The target is a phosphinothricin N-acetyltransferase from Limosilactobacillus, and the starting design is a helical minibinder of 82 residues. All structures and binding effects here are computed, so they are plausible estimates rather than measurements.

Target sequence: MTIKFELATNKDLPKIVEIYNEAIPTHQSTADLEPITIDDRIDWFNSFDDTHPIWLIKANDETVGWVALEQMYGRAAYQKSAEIAIYLSPNGQGKGIGPQAIQFLKDQAKELGLKAIAAYVLSQNLPSRKMFERSGFAEWGHLPKVCIFDDIERDIYIYGYHPND

Starting design: KNQYELLSNAYSKHPEEMEEFSKDLDKHFDELGHLPENEEEFEEYKEEIKEKFRDKMIRLFELKTEEELDLLAEFIVEIYQQ

Predicted structure:
């Protein structure tokens, strides 16, 4: 199986939204509770640039996911930081693609001159927490009970990494 | 069976013990020294998880059957294999 990371273009937005919406009902990967539309994400997609890119994950030329280094909080002091997004369709899961995507993001963050990258992970998402912990990320924060899913409170763990240190 | 629902319920009901269990799993897999290289090793690792953590897994995840325990152990090995 050959894994490639390709910069996304506007024509890829429908697939990006499709894969993101597949994660919503799991209550594991996103804090969005209802499916989003392509129109909802046009401005979000256009916010990516040379320092904060978004890529497709291709397995044997098929799009099975996407990864991004998103603007962190949208304030100028964070311009050298990024929030990690990694989303895999169900047919891309359980195949070692997640750790490869993390290594790709670490390498890209270094090349782009980013100083910090961080992931926000729901406390019950054991697979994602182990993926970051075992990929050289450190726990930078624990936000207790900041998310609610069907009246159940969930924590967020923040996993961080400094590409150049 | 929805393994994510099991995780969600266990973390909701037993948050501190789930964090401890998570660290116990790290220690267990670190002591093994390598990931399963074939189906026979995968099955062996799964059985070791079931033997070592049976009572804790049954209690924390409210498991009712041996099949549920087997599937959860398989899921755990897959988490570390990823």
């Amino acid at each position: 199986m050959t894994i490639k990371f390709e910069l996304a273009t506007n024509k890829d937005l429908p697939k990006i939204v499709e894969i993101y919406n597949e994660a919503i009902p799991t209550h594991q990967s996103t804090a969005d509770l209802e499916p989003i539309t392509i129109d909802d994400r046009i401005d979000w997609f256009n916010s990516f640039d040379d320092t904060h890119p978004i890529w497709l994950i291709k397995a044997n030329d098929e799009t099975v996911g996407w990864v991004a280094l998103e603007q962190m909080y949208g304030r100028a002091a964070y311009q050298k930081s990024a929030e990690i997004a990694i989303y895999l369709s169900p047919n891309g899961q359980g195949k070692g693609i997640g750790p490869q995507a993390i290594q790709f993001l670490k390498d890209q963050a270094k090349e782009l001159g980013l100083k910090a990258i961080a992931a926000y992970v729901l406390s019950q998402n054991l697979p994602s927490r182990k993926m970051f912990e075992r990929s050289g990320f450190a726990e930078w924060g624990h936000l207790p009970k900041v998310c609610i899913f069907d009246d159940i409170e969930r924590d967020i763990y923040i996993y961080g990494y400094h590409p150049n240190d | 069976k929805n393994q994510y629902e099991l995780l969600s319920n266990a973390y909701s009901k037993h948050p501190e013990e789930m964090e401890e269990f998570s660290k116990d799993l790290d220690k267990h897999f670190d002591e093994l020294g390598h990931l399963p290289e074939n189906e026979e090793e995968f099955e062996e690792y799964k059985e070791e998880i079931k033997e070592k953590f049976r009572d804790k897994m049954i209690r924390l995840f409210e498991l009712k059957t041996e099949e549920e325990l087997d599937l959860l152990a398989e899921f755990i090995v897959e988490i570390y294999q990823q």

The binder presents three helices to the target. Helix 1 lies against the loop residues Gln28, Ser123 and Gln124 and reaches the strand residues Ile152 and Arg154. Helices 2 and 4 meet the target helix running through Leu126, Pro127, Arg129, Lys130, Glu133 and Arg134, with helix 2 making polar contacts and helix 4 mostly packing. Each variant is compared with the baseline, the best design up to that point.

## Variant 1: E19I

The predicted effect of E19I on binding is strongly unfavorable. Glu19, on binder helix 2, forms a salt bridge with the target's Arg129. Isoleucine cannot pair with a guanidinium group, and the binder no longer docks in a reliable way. The ion pair probably helps fix helix 2 in place, so the baseline keeps its glutamate.

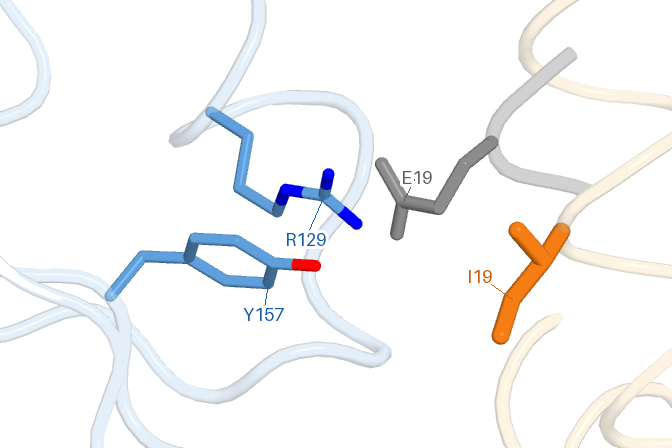
E19I beside the target's Arg129 and Tyr157, with the old side chain in gray, the new one in orange and target residues in blue. These views use one predicted model apiece and draw its polar contacts as dashes; only those that persist from model to model count as bonds in the text.

## Variant 2: E19K

For E19K, the prediction is a large loss of affinity. Lysine is long and polar like glutamate, but it puts a positive charge where the target's Arg129 had a negative partner. No convincing complex emerges. Taken with the isoleucine result, this suggests that the site needs the acid specifically.

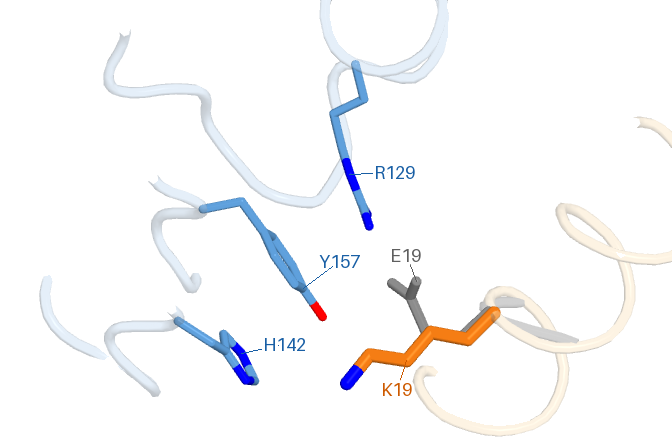
E19K laid onto the earlier design's pose, near the target's Arg129, His142 and Tyr157.

## Variant 3: Y4D

Y4D has higher computed affinity than the baseline. Tyr4, early in binder helix 1, rests against the target's Gln28 and Pro127. Aspartate gives up the proline but stays against Gln28 and adds a hydrogen bond to it involving the backbone. A short polar residue may fit this loop better than a bulky ring, and aspartate also generally suits the first turn of a helix. Y4D is carried forward.

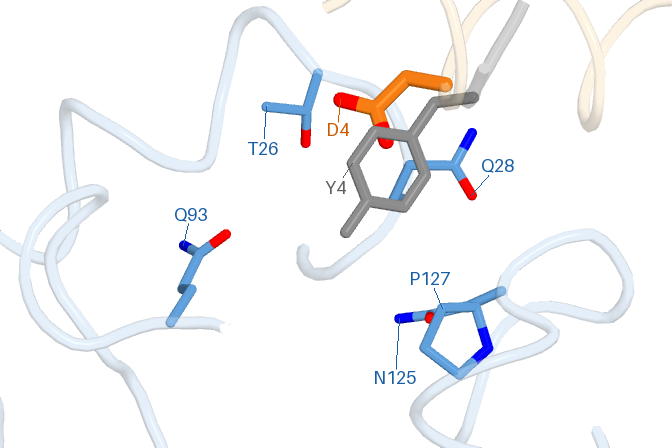
Y4D with the target's Thr26, Gln28, Gln93, Asn125 and Pro127.

## Variant 4: E19K with Asp4 in place

With E19K on the new baseline, the modelled association seems to deteriorate sharply. The salt bridge from the binder's Glu19 to the target's Arg129 is again lost, and the binder's placement is again uncertain. Whatever Asp4 contributes, it does not offset the charge reversal, and Glu19 stays.

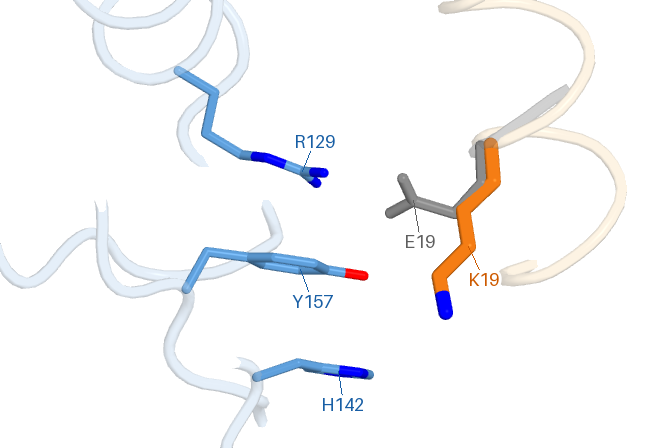
E19K superimposed on the earlier design's pose, with the target's Arg129, His142 and Tyr157.

## Variant 5: S12G

Following S12G, the complex shows improved predicted binding. In this baseline, Ser12 on binder helix 1 only grazes the target's Ile152 and Arg154, and glycine does the same, so the contacts do not explain the gain. Removing the side chain might let the helix settle more comfortably, although glycine usually costs helical stability. S12G joins Y4D in the baseline.

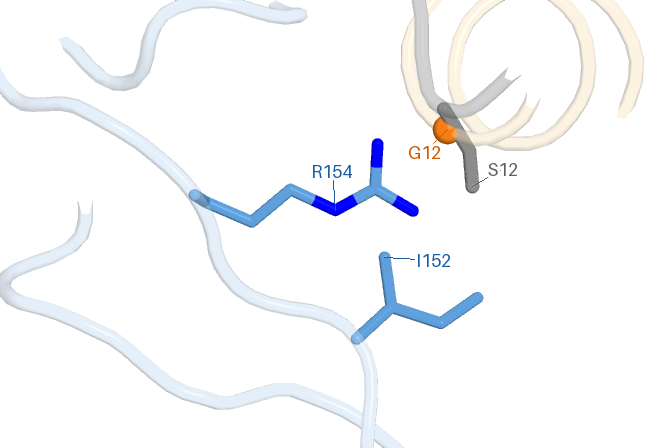
S12G opposite the target's Ile152 and Arg154.

## Variant 6: I79L

I79L has an unfavorable effect on computed binding. Ile79, on binder helix 4, sits against the target's Leu126, Pro127 and Lys130. Leucine keeps the first two but loses Lys130, and a salt bridge that this baseline makes between binder Asp30 and target Arg134 also disappears. The two side chains are isomers, so the position of the branch probably matters for the fit. Isoleucine is retained.

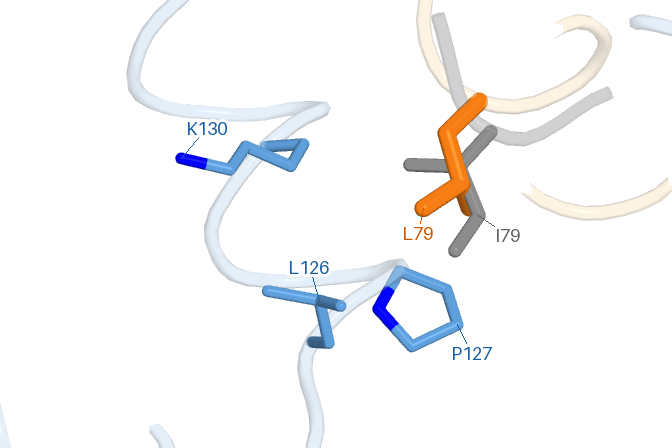
I79L against the target's Leu126, Pro127 and Lys130.

## Variant 7: I79F

The predicted outcome of I79F is a severe loss of affinity. Where the binder's isoleucine fits against the target's Leu126, Pro127 and Lys130, phenylalanine leaves the complex without a well-defined arrangement. Its rigid ring may be too large for the space. Both replacements at this position are hydrophobic, which suggests that shape matters as well as nonpolar character.

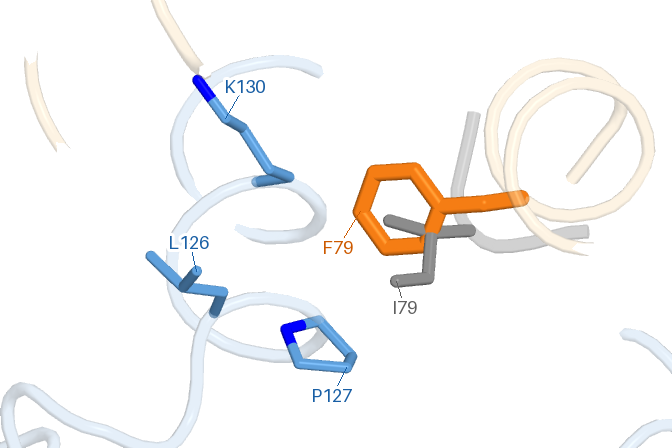
I79F with the target's Leu126, Pro127 and Lys130.

## Variant 8: L7E

L7E has far lower predicted affinity than the baseline. Leu7, on binder helix 1, covers the target's Leu126 and Pro127, the same nonpolar patch that Ile79 meets from helix 4. With glutamate there, no dependable binding mode is found. A carboxylate would have to shed water against a surface that offers it no compensating charge, which likely explains the result. Leu7 stays.

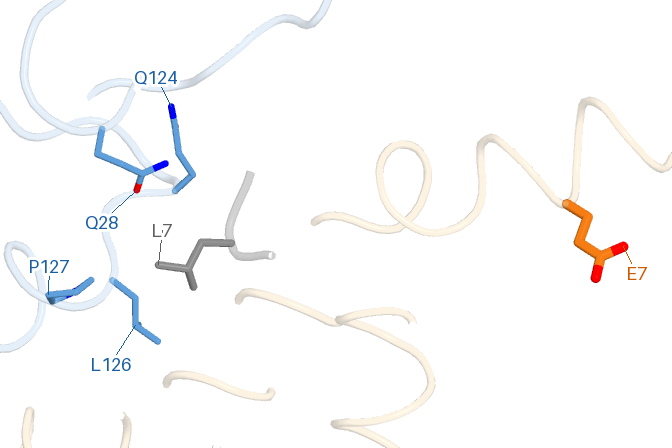
L7E laid onto the earlier design's pose, near the target's Gln28, Gln124, Leu126 and Pro127.

## Variant 9: Q82L

With Q82L, the computed association seems to weaken. Gln82 is the binder's last residue, just beyond helix 4, and in this baseline it leans on the target's Pro99. Leucine makes the same contact, so the cause is unclear. An exposed chain end may simply be better served by a polar side chain, and the glutamine is kept.

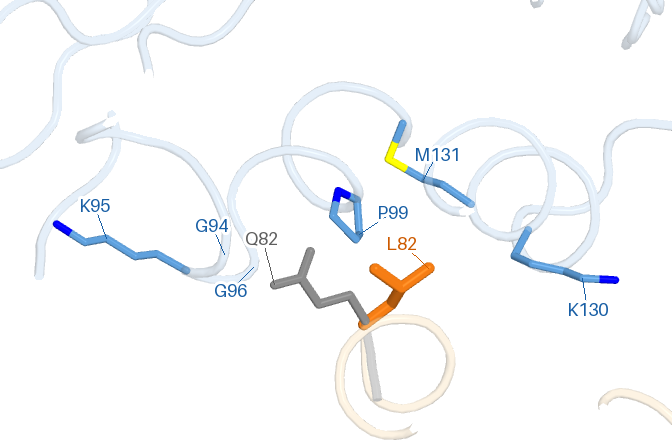
Q82L among the target's Gly94, Lys95, Gly96, Pro99, Lys130 and Met131.

## Variant 10: S8N

After S8N, the modelled complex shows stronger binding. Ser8, on binder helix 1, hydrogen-bonds to the target's Gln28 and, through the backbone, to Arg154. Asparagine preserves both and adds a hydrogen bond to the backbone of the target's Thr26, presumably because its amide reaches farther and can engage more partners than a hydroxyl.

The binder's Asp4 loses its backbone hydrogen bond to Gln28 in the process, but the exchange appears worthwhile. S8N is carried forward with Y4D and S12G.

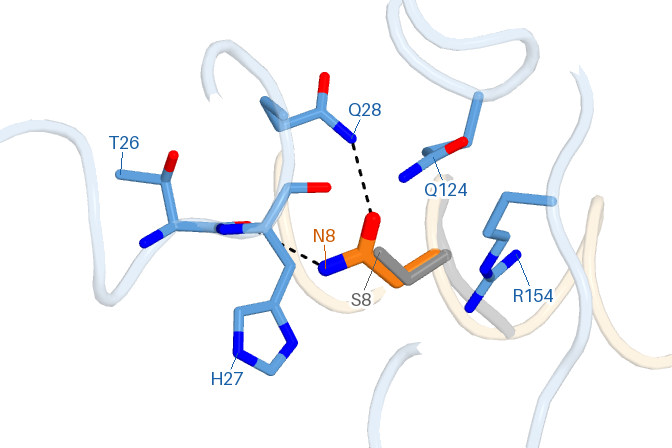
S8N with the target's Thr26, His27, Gln28, Gln124 and Arg154.

## Variant 11: D26G

The expected effect of D26G on binding is unfavorable. Asp26, on binder helix 2, forms a salt bridge with the target's Lys130 while lying near the like-charged Glu133. Glycine removes both the attraction and the repulsion and makes no lasting contact. Around the target's Arg134, binder Gln82 gains a backbone hydrogen bond while Tyr80 loses its packing. The salt bridge seems to outweigh the nearby repulsion, though glycine could also loosen the helix. Asp26 remains.

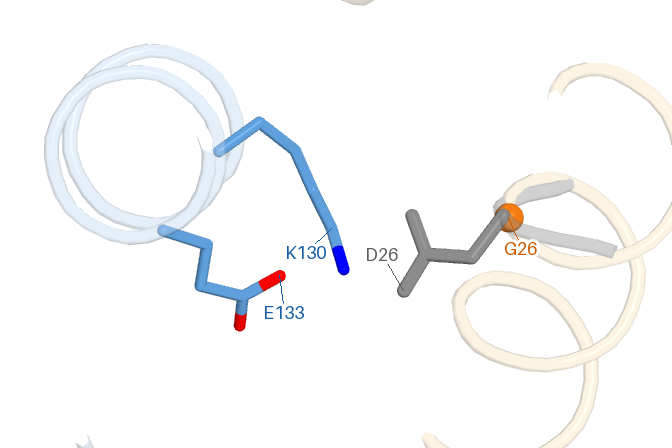
D26G near the target's Lys130 and Glu133.

## Variant 12: L35N

For L35N, the prediction is essentially no change in affinity. Leu35 lies in a binder loop and only brushes the target's Arg134, and asparagine has no persistent contact with the target. So marginal an interaction probably contributes little. With no gain, the baseline keeps leucine.

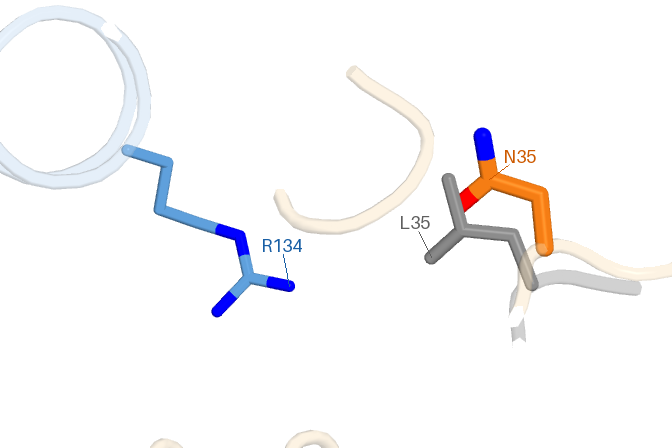
L35N and the target's Arg134.

## Variant 13: F75Y

F75Y has about the same computed affinity as the baseline. Phe75, on binder helix 4, lies against the target's Pro127, a common pairing of aromatic and proline rings. Tyrosine touches the proline more lightly, and its hydroxyl finds no partner on the target. The position seems to tolerate the added polar group without profiting from it, so phenylalanine stays.

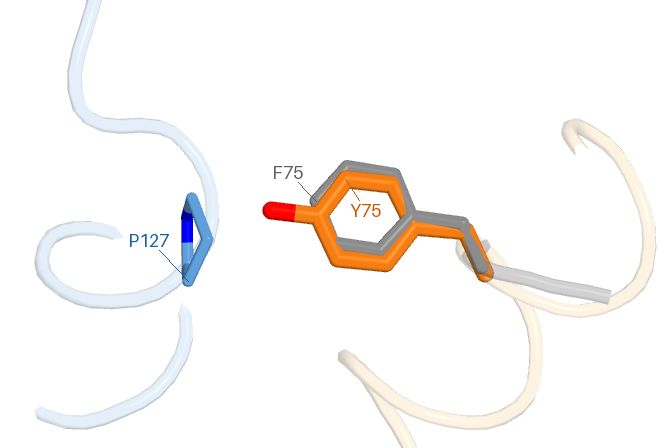
F75Y beside the target's Pro127.

## Variant 14: Y11Q

With Y11Q, the predicted association seems to deteriorate badly. Tyr11, on binder helix 1, lies across the target's Ser123 and Gln124. With glutamine, the binder has no clear position on the target. Although these loop residues are polar, they apparently need the broad, rigid face of a ring, which a flexible amide cannot supply. Tyr11 is retained.

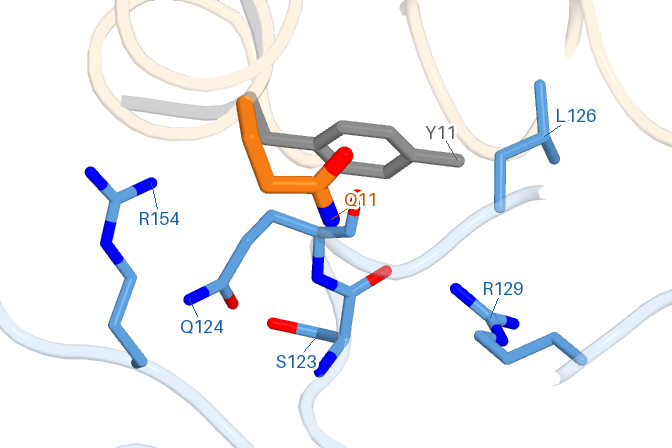
Y11Q laid onto the earlier design's pose, with the target's Ser123, Gln124, Leu126, Arg129 and Arg154.

## Variant 15: D26N

Following D26N, the complex shows impaired predicted binding. On binder helix 2, asparagine replaces the salt bridge to the target's Lys130 with hydrogen bonds to both Lys130 and Glu133, and it packs against the lysine. The repulsion from Glu133 is gone, yet these neutral contacts do not seem to replace the ion pair. Since glycine and asparagine both fall short, the negative charge is the likeliest common factor, and Asp26 stays.

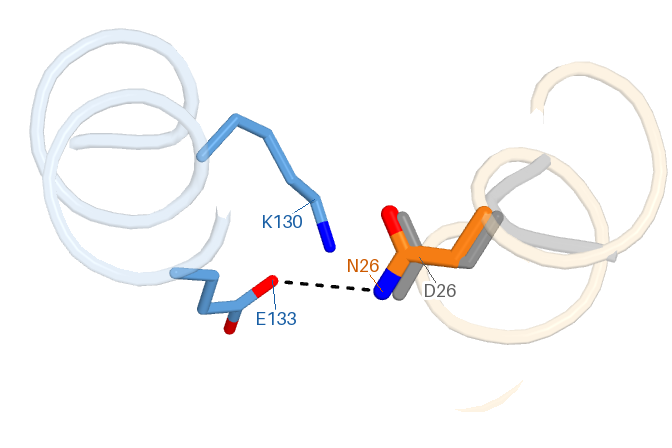
D26N with the target's Lys130 and Glu133.

## The resulting design and what the target wants

The best design overall carries Y4D, S8N and S12G, all on helix 1. Its predicted binding is far better than that of the starting design, and its interface is modelled with confidence.

Final design: KNQDELLNNAYGKHPEEMEEFSKDLDKHFDELGHLPENEEEFEEYKEEIKEKFRDKMIRLFELKTEEELDLLAEFIVEIYQQ

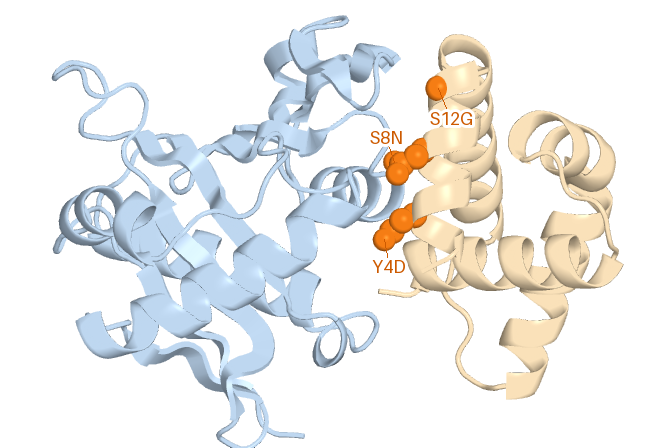
The final complex, with the target in pale blue, the binder in pale orange and side chains that differ from the start as orange spheres.

The predictions favor a close-fitting nonpolar cover for the target's Leu126 and Pro127, supplied by binder Leu7 and Ile79, with phenylalanine or tyrosine at position 75. They also favor keeping the ring of binder Tyr11 against target Ser123 and Gln124. On helix 2, they call for acids at positions 19 and 26 to pair with the target's Arg129 and Lys130. Binder Ser22 and Tyr80 also contact Lys130, and Tyr80 reaches Arg134, but neither was varied.

Along helix 1, the preferred residues are aspartate at position 4 beside the target's Gln28, asparagine at 8 to link Thr26, Gln28 and Arg154, and glycine at 12, for reasons that remain uncertain. Binder position 35 seems to matter little, and glutamine is favored over leucine at 82.

The changes the predictions most strongly discourage are removing or reversing the charge at binder position 19, placing an acid at 7, trading the ring at 11 for an amide, and putting a bulky aromatic at 79. Leucine at 79 and a neutral residue at 26 carry smaller but clear predicted costs.